The binder, an antibody Fv, covers a patch of loops, helix residues and a little strand on an alpha/beta hydrolase family protein from Eubacteriales. The patch offers nonpolar and aromatic side chains for packing, with serines and backbone groups available for hydrogen bonds.

Target sequence, possibly one domain of the protein: MLFQTYGDRRNPAVLFFHAMGVTGASSEPIARYLQDRYFCILPTSTVYCEGQKYVSKADEVRQVEEYLKSQGVERLELVAASSIGADLAMAFLTGTKLPFIRK

Starting design: VH: EVQLVQSGAEVKKPGSSVKVSCKASGGSLYKYYISWVRQAPGQGLEWMGGIALIFEWTNYAQKFQGRVTITADESTSTAYMELSSLRSEDTAVYYCARASLRDLALDIWGQGTLVTVSS VL: NFMLTQPHSVSESPGKTVTISCTRSSGIPIIFYVYWYQQRPGSAPTTVIYRNDKRPSGVPDRFSGSIDSSSNSASLTISGLKTEDEADYYCQSIDYINQHFVFGGGTKLTVL

Predicted starting complex, target first:
Amino acid sequence: MLFQTYGDRRNPAVLFFHAMGVTGASSEPIARYLQDRYFCILPTSTVYCEGQKYVSKADEVRQVEEYLKSQGVERLELVAASSIGADLAMAFLTGTKLPFIRK
Amino acid sequence: EVQLVQSGAEVKKPGSSVKVSCKASGGSLYKYYISWVRQAPGQGLEWMGGIALIFEWTNYAQKFQGRVTITADESTSTAYMELSSLRSEDTAVYYCARASLRDLALDIWGQGTLVTVSS
Amino acid sequence: NFMLTQPHSVSESPGKTVTISCTRSSGIPIIFYVYWYQQRPGSAPTTVIYRNDKRPSGVPDRFSGSIDSSSNSASLTISGLKTEDEADYYCQSIDYINQHFVFGGGTKLTVL
Repeated sequence: MLFQTYGDRRNPAVLFFHAMGVTGASSEPIARYLQDRYFCILPTSTVYCEGQKYVSKADEVRQVEEYLKSQGVERLELVAASSIGADLAMAFLTGTKLPFIRK
Repeated sequence: EVQLVQSGAEVKKPGSSVKVSCKASGGSLYKYYISWVRQAPGQGLEWMGGIALIFEWTNYAQKFQGRVTITADESTSTAYMELSSLRSEDTAVYYCARASLRDLALDIWGQGTLVTVSS
Repeated sequence: NFMLTQPHSVSESPGKTVTISCTRSSGIPIIFYVYWYQQRPGSAPTTVIYRNDKRPSGVPDRFSGSIDSSSNSASLTISGLKTEDEADYYCQSIDYINQHFVFGGGTKLTVL
């Protein structure tokens, strides 16, 4: 899984889940608008990553959680998603131990 | 060479349901989006919905929400579209088409299935 | 959530160039990818352009696509027009908020 980020890692974190047929980069305009106040995290599903294999929604969630841990993210201010990204966001929110909100 | 082969033409009465099948020969549907598009006689193409098998995810056009059900059976490489509460306006050729998840181009189309709804 | 508008018909002579327009209604999504399909009478559609300007393998290079984001429009251009190009042409785009496919009304191309 590939991750694009915008903003200072010390800011409150925001996580984006992209739609089908696009990548995490599709949220770049919104992330650039927010980057002064938030640490924006834009994962790209393994389906769209060269040399990576999709296993399951649970595995995608696990990779996101591992990345957040590696970046010292202990809390999320917002999870944003559209279309199929909302399905993955819901799987993430129901399986995560991080204190926070949906969407 | 991958082909999408659809089930045969059907004649239905108003109020009934139809289930059209779409079988991939020479390939799998698993890593693709399968879209369903219909065309009434002399009319344009109308998107109904689709299924992304690898994501276990379906979506439907607002117009068909509540009347259409799209499913798939990966073991037989077959997708299905079921349309309920049929009306005469549902008379159309129903196509399935396959898209790569990367570009969403509908690169392979089935031959179409004529569904006629008449009393 | 948007509509795609195409001319109902266009015509041109063999060997000439024709352009078919596709205009997205008001509202500007962040992403505008346009797909073009050719449909001959009695046949299923086939893809001639994807993602604005890309051709599938086997589609002649006389088919080209373009997009004009400032006018919310796309164009299919067919140069060196042949009688076999006589068909219906549909543009299609995607509403990425809802992941809905949206088709234009279609354009009948007549080659005189």

Numbering runs sequentially along each chain, without an antibody scheme. At the start, the heavy chain lies against target M20, G21, V47, Y48, Y54, I84 and D87, while the light chain meets the target's A19 to V22 loop, S26, P29 and S83. Every structure and binding outcome here is a computed prediction, and none comes from an experiment.

## Variant 1: heavy-chain Y33N and F55Y

Heavy-chain Y33, in CDR-H1, rests on target M20, and F55, in CDR-H2, lies against target V47, Y54 and I84. With Y33N and F55Y together, predicted binding is weaker, and the starting design stays. No reliable pose emerges. Losing the ring over M20 could be costly, as could pushing a hydroxyl among nonpolar side chains, but the effects cannot be separated.

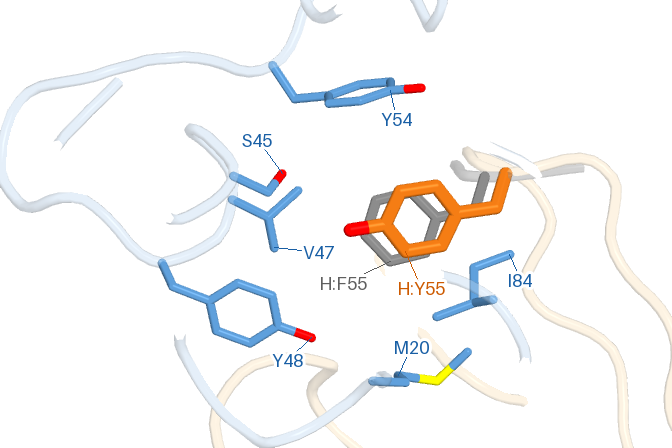
Heavy-chain F55Y near target V47, Y54 and I84, with the old side chain gray, the new one orange and target residues blue. In every panel, a dashed line is a polar contact in that particular model; the discussion ignores those that don't recur across predictions.

## Variant 2: heavy-chain F55L and R102L

Leucine replaces both heavy-chain F55, with its contacts to target V47, Y54 and I84, and R102 in CDR-H3, which only grazes target G21 and Y48. Predicted affinity is about the same, and neither substitution is kept. L55 retains Y54 and I84 but loses V47, while L102 settles against Y48. A loss at one site may offset a gain at the other.

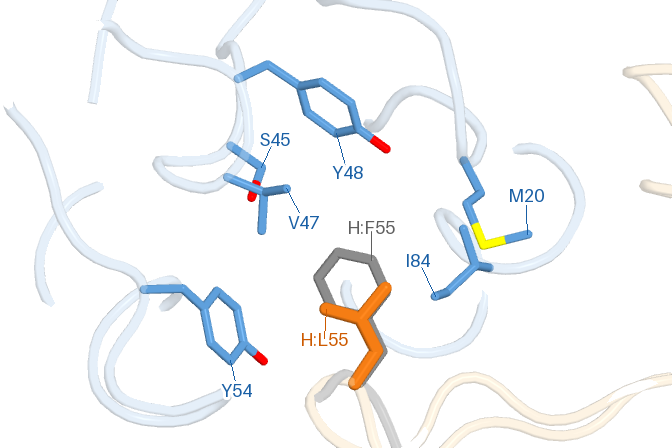
Heavy-chain F55L beside target V47, Y54 and I84.

## Variant 3: heavy-chain W57F and R102Q

Heavy-chain W57, in CDR-H2, touches target M20, I84 and D87. It becomes phenylalanine, and the loosely engaged R102 becomes glutamine. This variant is predicted to bind better and becomes the best design so far.

F57 sits against target S83 and I84, and nearby heavy-chain F55 now reaches M20. Q102 lies on target Y48 and hydrogen-bonds to the backbone of V47. The amide may anchor CDR-H3, and the smaller ring may let CDR-H2 settle, though neither is tested alone.

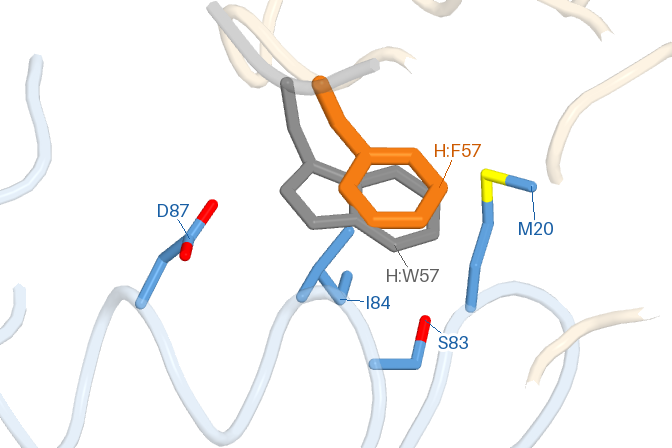
Heavy-chain W57F among target M20, S83, I84 and D87.

## Variant 4: heavy-chain L101Y and Q102L

In CDR-H3, heavy-chain L101 touches target M20 and V47, and its backbone hydrogen-bonds to Y48. Its neighbour Q102 contacts Y48 and the V47 backbone. Changing them to tyrosine and leucine lowers predicted affinity, so both stay as they were. Y101 keeps M20 and the backbone bond, and L102 keeps Y48, but neither engages V47. Releasing that residue plausibly explains the decline.

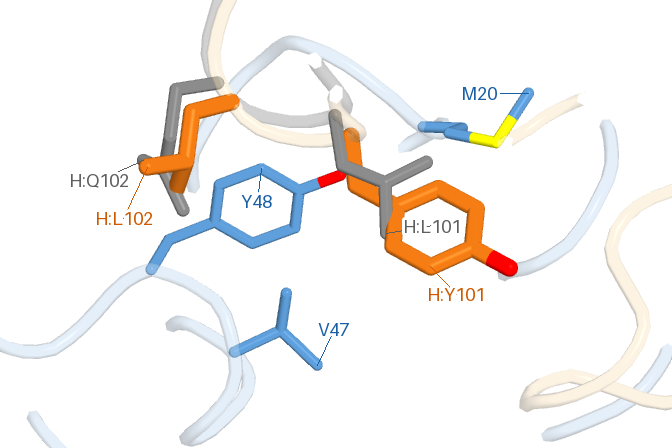
Heavy-chain L101Y and Q102L with target M20, V47 and Y48.

## Variant 5: heavy-chain F57L

Heavy-chain F57, lying on target S83 and I84, becomes leucine. The variant is predicted to bind worse, and phenylalanine stays. L57 reaches only I84, and a new hydrogen bond from the heavy-chain F55 backbone to target K57 does not compensate. A flat ring probably covers this surface better than a smaller, branched side chain.

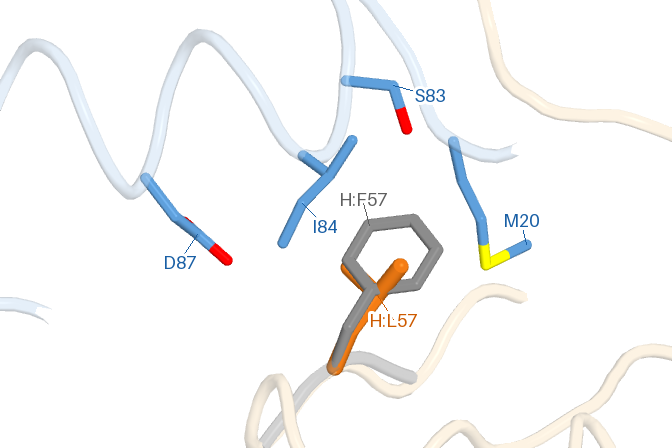
Heavy-chain F57L near target M20, S83 and I84.

## Variant 6: heavy-chain I54L

Heavy-chain I54, in CDR-H2, leans on target Y54. Swapping it for its isomer leucine leaves predicted binding essentially unchanged, and isoleucine is retained. L54 meets the same ring, suggesting that this contact cares little about where the side chain branches.

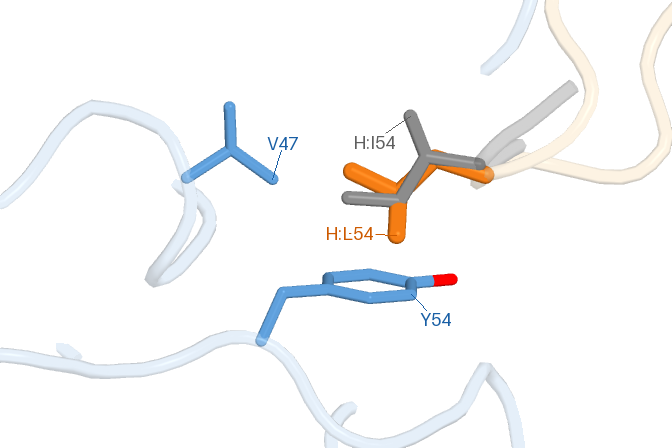
Heavy-chain I54L beside target V47 and Y54.

## Variant 7: light-chain Q99N

Light-chain Q99, in CDR-L3, fits against target M20 and S83, hydrogen-bonding to S83 and the M20 backbone. Asparagine offers the same amide on a side chain one carbon shorter. Predicted affinity is higher, and Q99N is carried forward.

N99 preserves those contacts, and elsewhere heavy-chain E56 forms a salt bridge with target K57. A shorter side chain may give up less freedom on binding, or allow a small shift of the whole Fv.

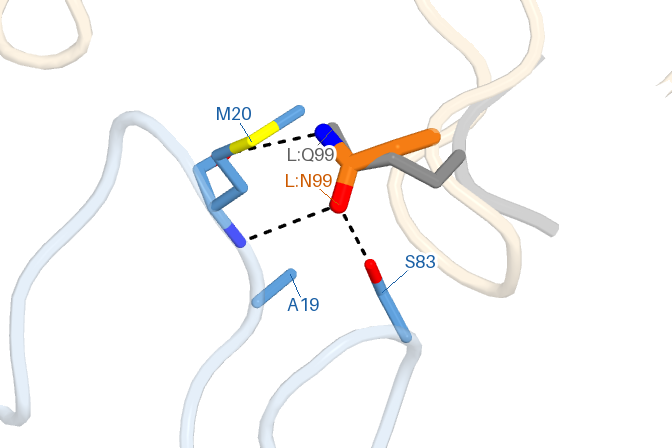
Light-chain Q99N with target A19, M20 and S83.

## Variant 8: light-chain I31T

Light-chain I31, in CDR-L1, contacts target V22 and S26. With the smaller, more polar threonine, the design is predicted to bind about as well, and the substitution is not adopted. T31 only brushes those residues, so this packing seems to contribute little.

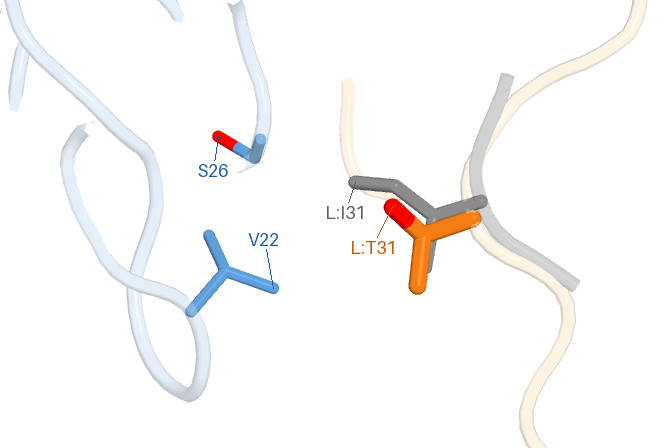
Light-chain I31T next to target V22 and S26.

## Variant 9: light-chain Y96H

Light-chain Y96, in CDR-L3, covers target A19 and V22. Predicted binding is weaker with histidine, which is set aside. H96 keeps V22 but loses A19. Its smaller, more polar ring is probably a poorer match for these nonpolar side chains.

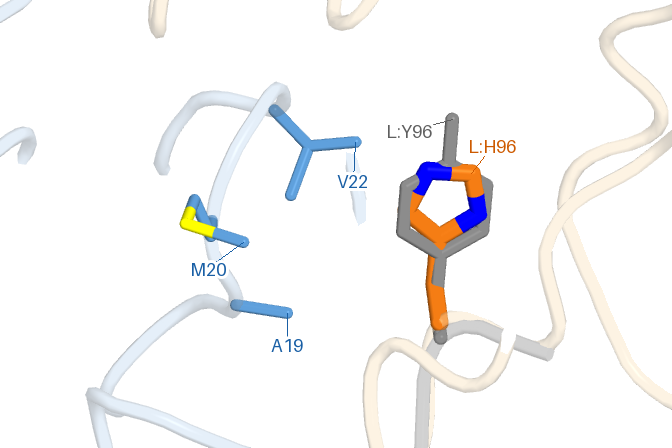
Light-chain Y96H near target A19, M20 and V22.

## Variant 10: heavy-chain L101N and light-chain I30D

Asparagine replaces heavy-chain L101, whose side chain touches target M20 and V47. Aspartate replaces light-chain I30, which rests on target P29 from CDR-L1. Predicted affinity is far lower, and the pair is dropped. The complex cannot be modelled with confidence. Both substitutions bring water-loving groups to nonpolar surfaces, so either or both could be responsible.

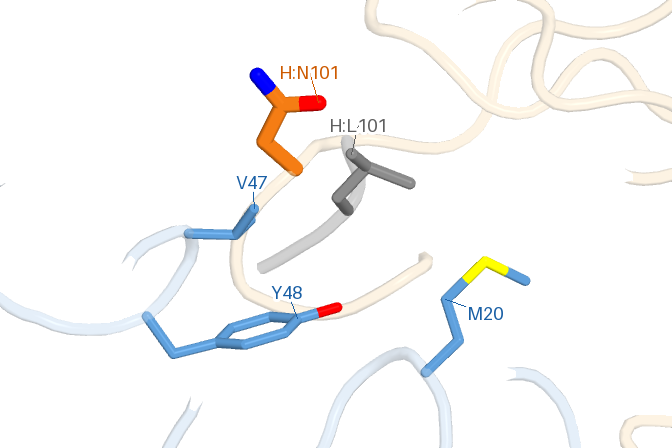
Heavy-chain L101N, laid onto the earlier design's pose, with target M20, V47 and Y48.

## Variant 11: heavy-chain F57Y and L104P

Heavy-chain F57, against target S83 and I84, gains a hydroxyl. L104, in CDR-H3 against target M20 and G21, becomes proline. The variant is predicted to bind far worse and is discarded. Its placement is too uncertain to read contacts from. Proline may distort the loop by restricting its backbone, and the hydroxyl may be hard to bury.

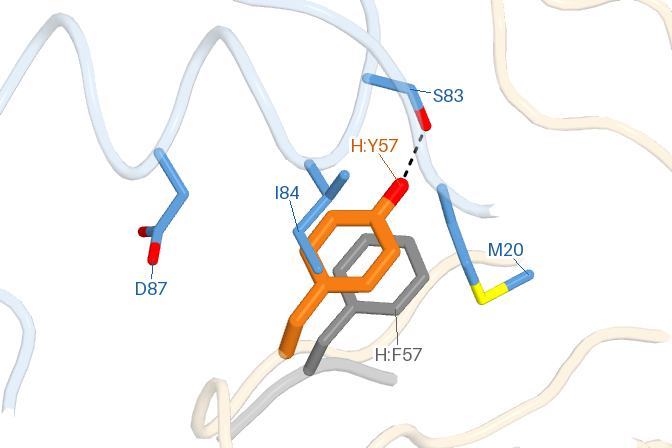
Heavy-chain F57Y among target M20, S83, I84 and D87.

## Variant 12: light-chain Y96F and I97Q

In CDR-L3, light-chain Y96, over target A19 and V22, loses its hydroxyl. I97, joined to target S83 by a backbone-to-backbone hydrogen bond, becomes glutamine. Predicted binding is stronger, and both substitutions enter the best design so far.

The contacts are unchanged and do not explain the gain. Phenylalanine may suit the nonpolar patch better, or glutamine may suit a position that binds through its backbone.

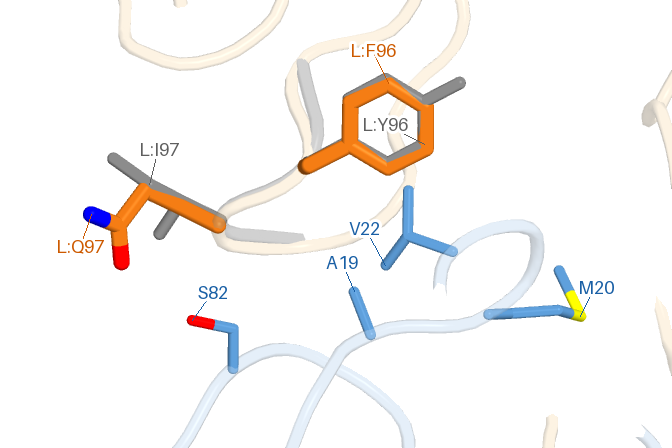
Light-chain Y96F and I97Q with target A19, M20, V22 and S82.

## Variant 13: heavy-chain L101F and light-chain F96Y

Heavy-chain L101, on target M20 and V47, becomes phenylalanine, while light-chain F96, on target A19 and V22, returns to tyrosine. The result is far lower predicted affinity, so neither is kept. Yet F101 holds leucine's contacts and adds packing against target Y48, and Y96 still covers A19 and V22. The contacts leave the drop unexplained, though crowding at 101 or the restored hydroxyl could contribute.

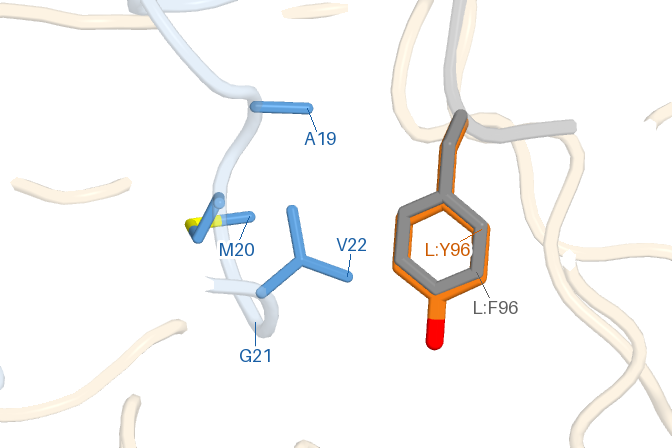
Light-chain F96Y beside target A19, M20, G21 and V22.

## Variant 14: heavy-chain F55N and light-chain R51F

Heavy-chain F55 nestles among target M20, V47, Y54 and I84. Light-chain R51, in CDR-L2, hydrogen-bonds to the backbone of target G21. With asparagine and phenylalanine in their respective places, predicted binding is far weaker, and the variant is left behind. There is no dependable model of the complex. Asparagine probably fills the nonpolar site poorly, and a phenyl ring cannot donate arginine's hydrogen bond, but their shares of the loss are unknown.

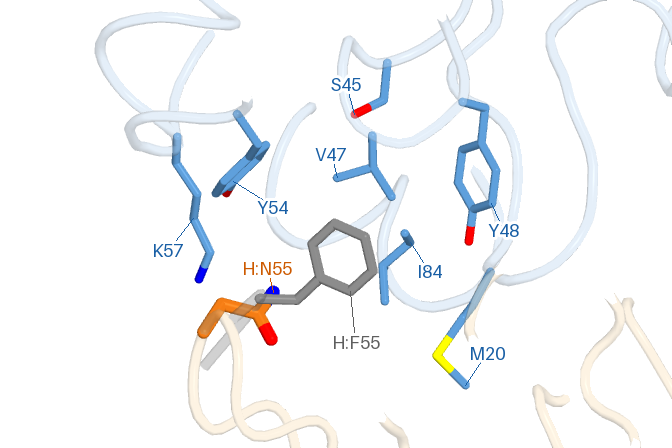
Heavy-chain F55N, laid onto the earlier design's pose, with target M20, V47, Y54 and I84.

## Variant 15: heavy-chain L104N and light-chain Y33H

Heavy-chain L104, against target M20 and G21, becomes asparagine. Light-chain Y33, which only skims target V22 from CDR-L1, becomes histidine. This pair is predicted to bind far worse and is not retained. No trustworthy pose results. Losing nonpolar cover over M20 is a plausible cause, although the histidine may also matter.

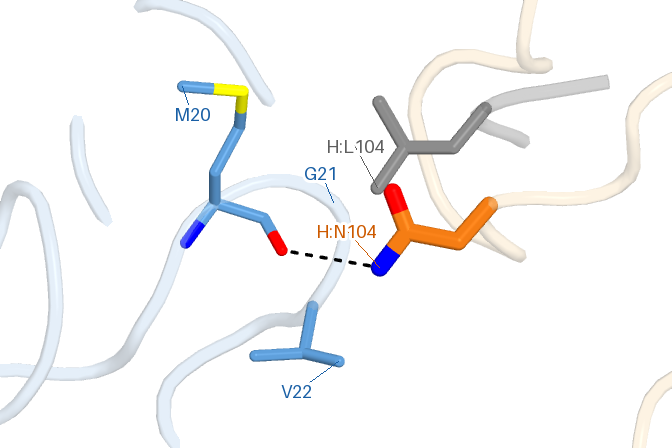
Heavy-chain L104N near target M20, G21 and V22.

## What the predictions favor

The best design overall is variant 12, which carries heavy-chain W57F and R102Q with light-chain Y96F, I97Q and Q99N. Its predicted binding is far stronger than the starting design's, and its interface is modelled with confidence.

Final design: VH: EVQLVQSGAEVKKPGSSVKVSCKASGGSLYKYYISWVRQAPGQGLEWMGGIALIFEFTNYAQKFQGRVTITADESTSTAYMELSSLRSEDTAVYYCARASLQDLALDIWGQGTLVTVSS VL: NFMLTQPHSVSESPGKTVTISCTRSSGIPIIFYVYWYQQRPGSAPTTVIYRNDKRPSGVPDRFSGSIDSSSNSASLTISGLKTEDEADYYCQSIDFQNNHFVFGGGTKLTVL

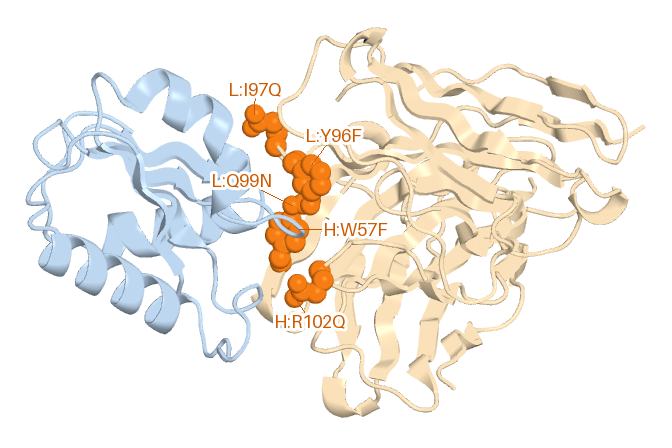
The whole final complex, with the target pale blue, the binder pale orange and side chains that differ from the start as orange spheres.

The predictions favor a nonpolar enclosure around target M20, built from heavy-chain Y33, F55, F57, L101 and L104 and extending to target V47, Y54 and I84. On the heavy chain, phenylalanine is preferred to leucine at 57, position 55 appears to need a sizeable nonpolar group, and leucine is the best-supported choice at 101 and 104. At light-chain 96, a six-membered aromatic ring suits target A19 and V22 better than histidine does.

Polar side chains are favored where they find partners: heavy-chain Q102 with the target's V47 backbone, light-chain R51 with its G21 backbone, and the short amide of light-chain N99 with its M20 backbone and S83. Heavy-chain 54 tolerates leucine, and light-chain 31 tolerates threonine.

The predictions discourage small polar or charged replacements at heavy-chain 33, 55, 101 and 104 and light-chain 30. They also discourage aromatic rings at heavy-chain 101, proline at 104, added hydroxyls at 55 and 57, and loss of light-chain R51. These cautions all rest on paired substitutions, so the overall pattern is firmer than any single one: match nonpolar surface with nonpolar side chains that fit, and give each buried polar group a partner.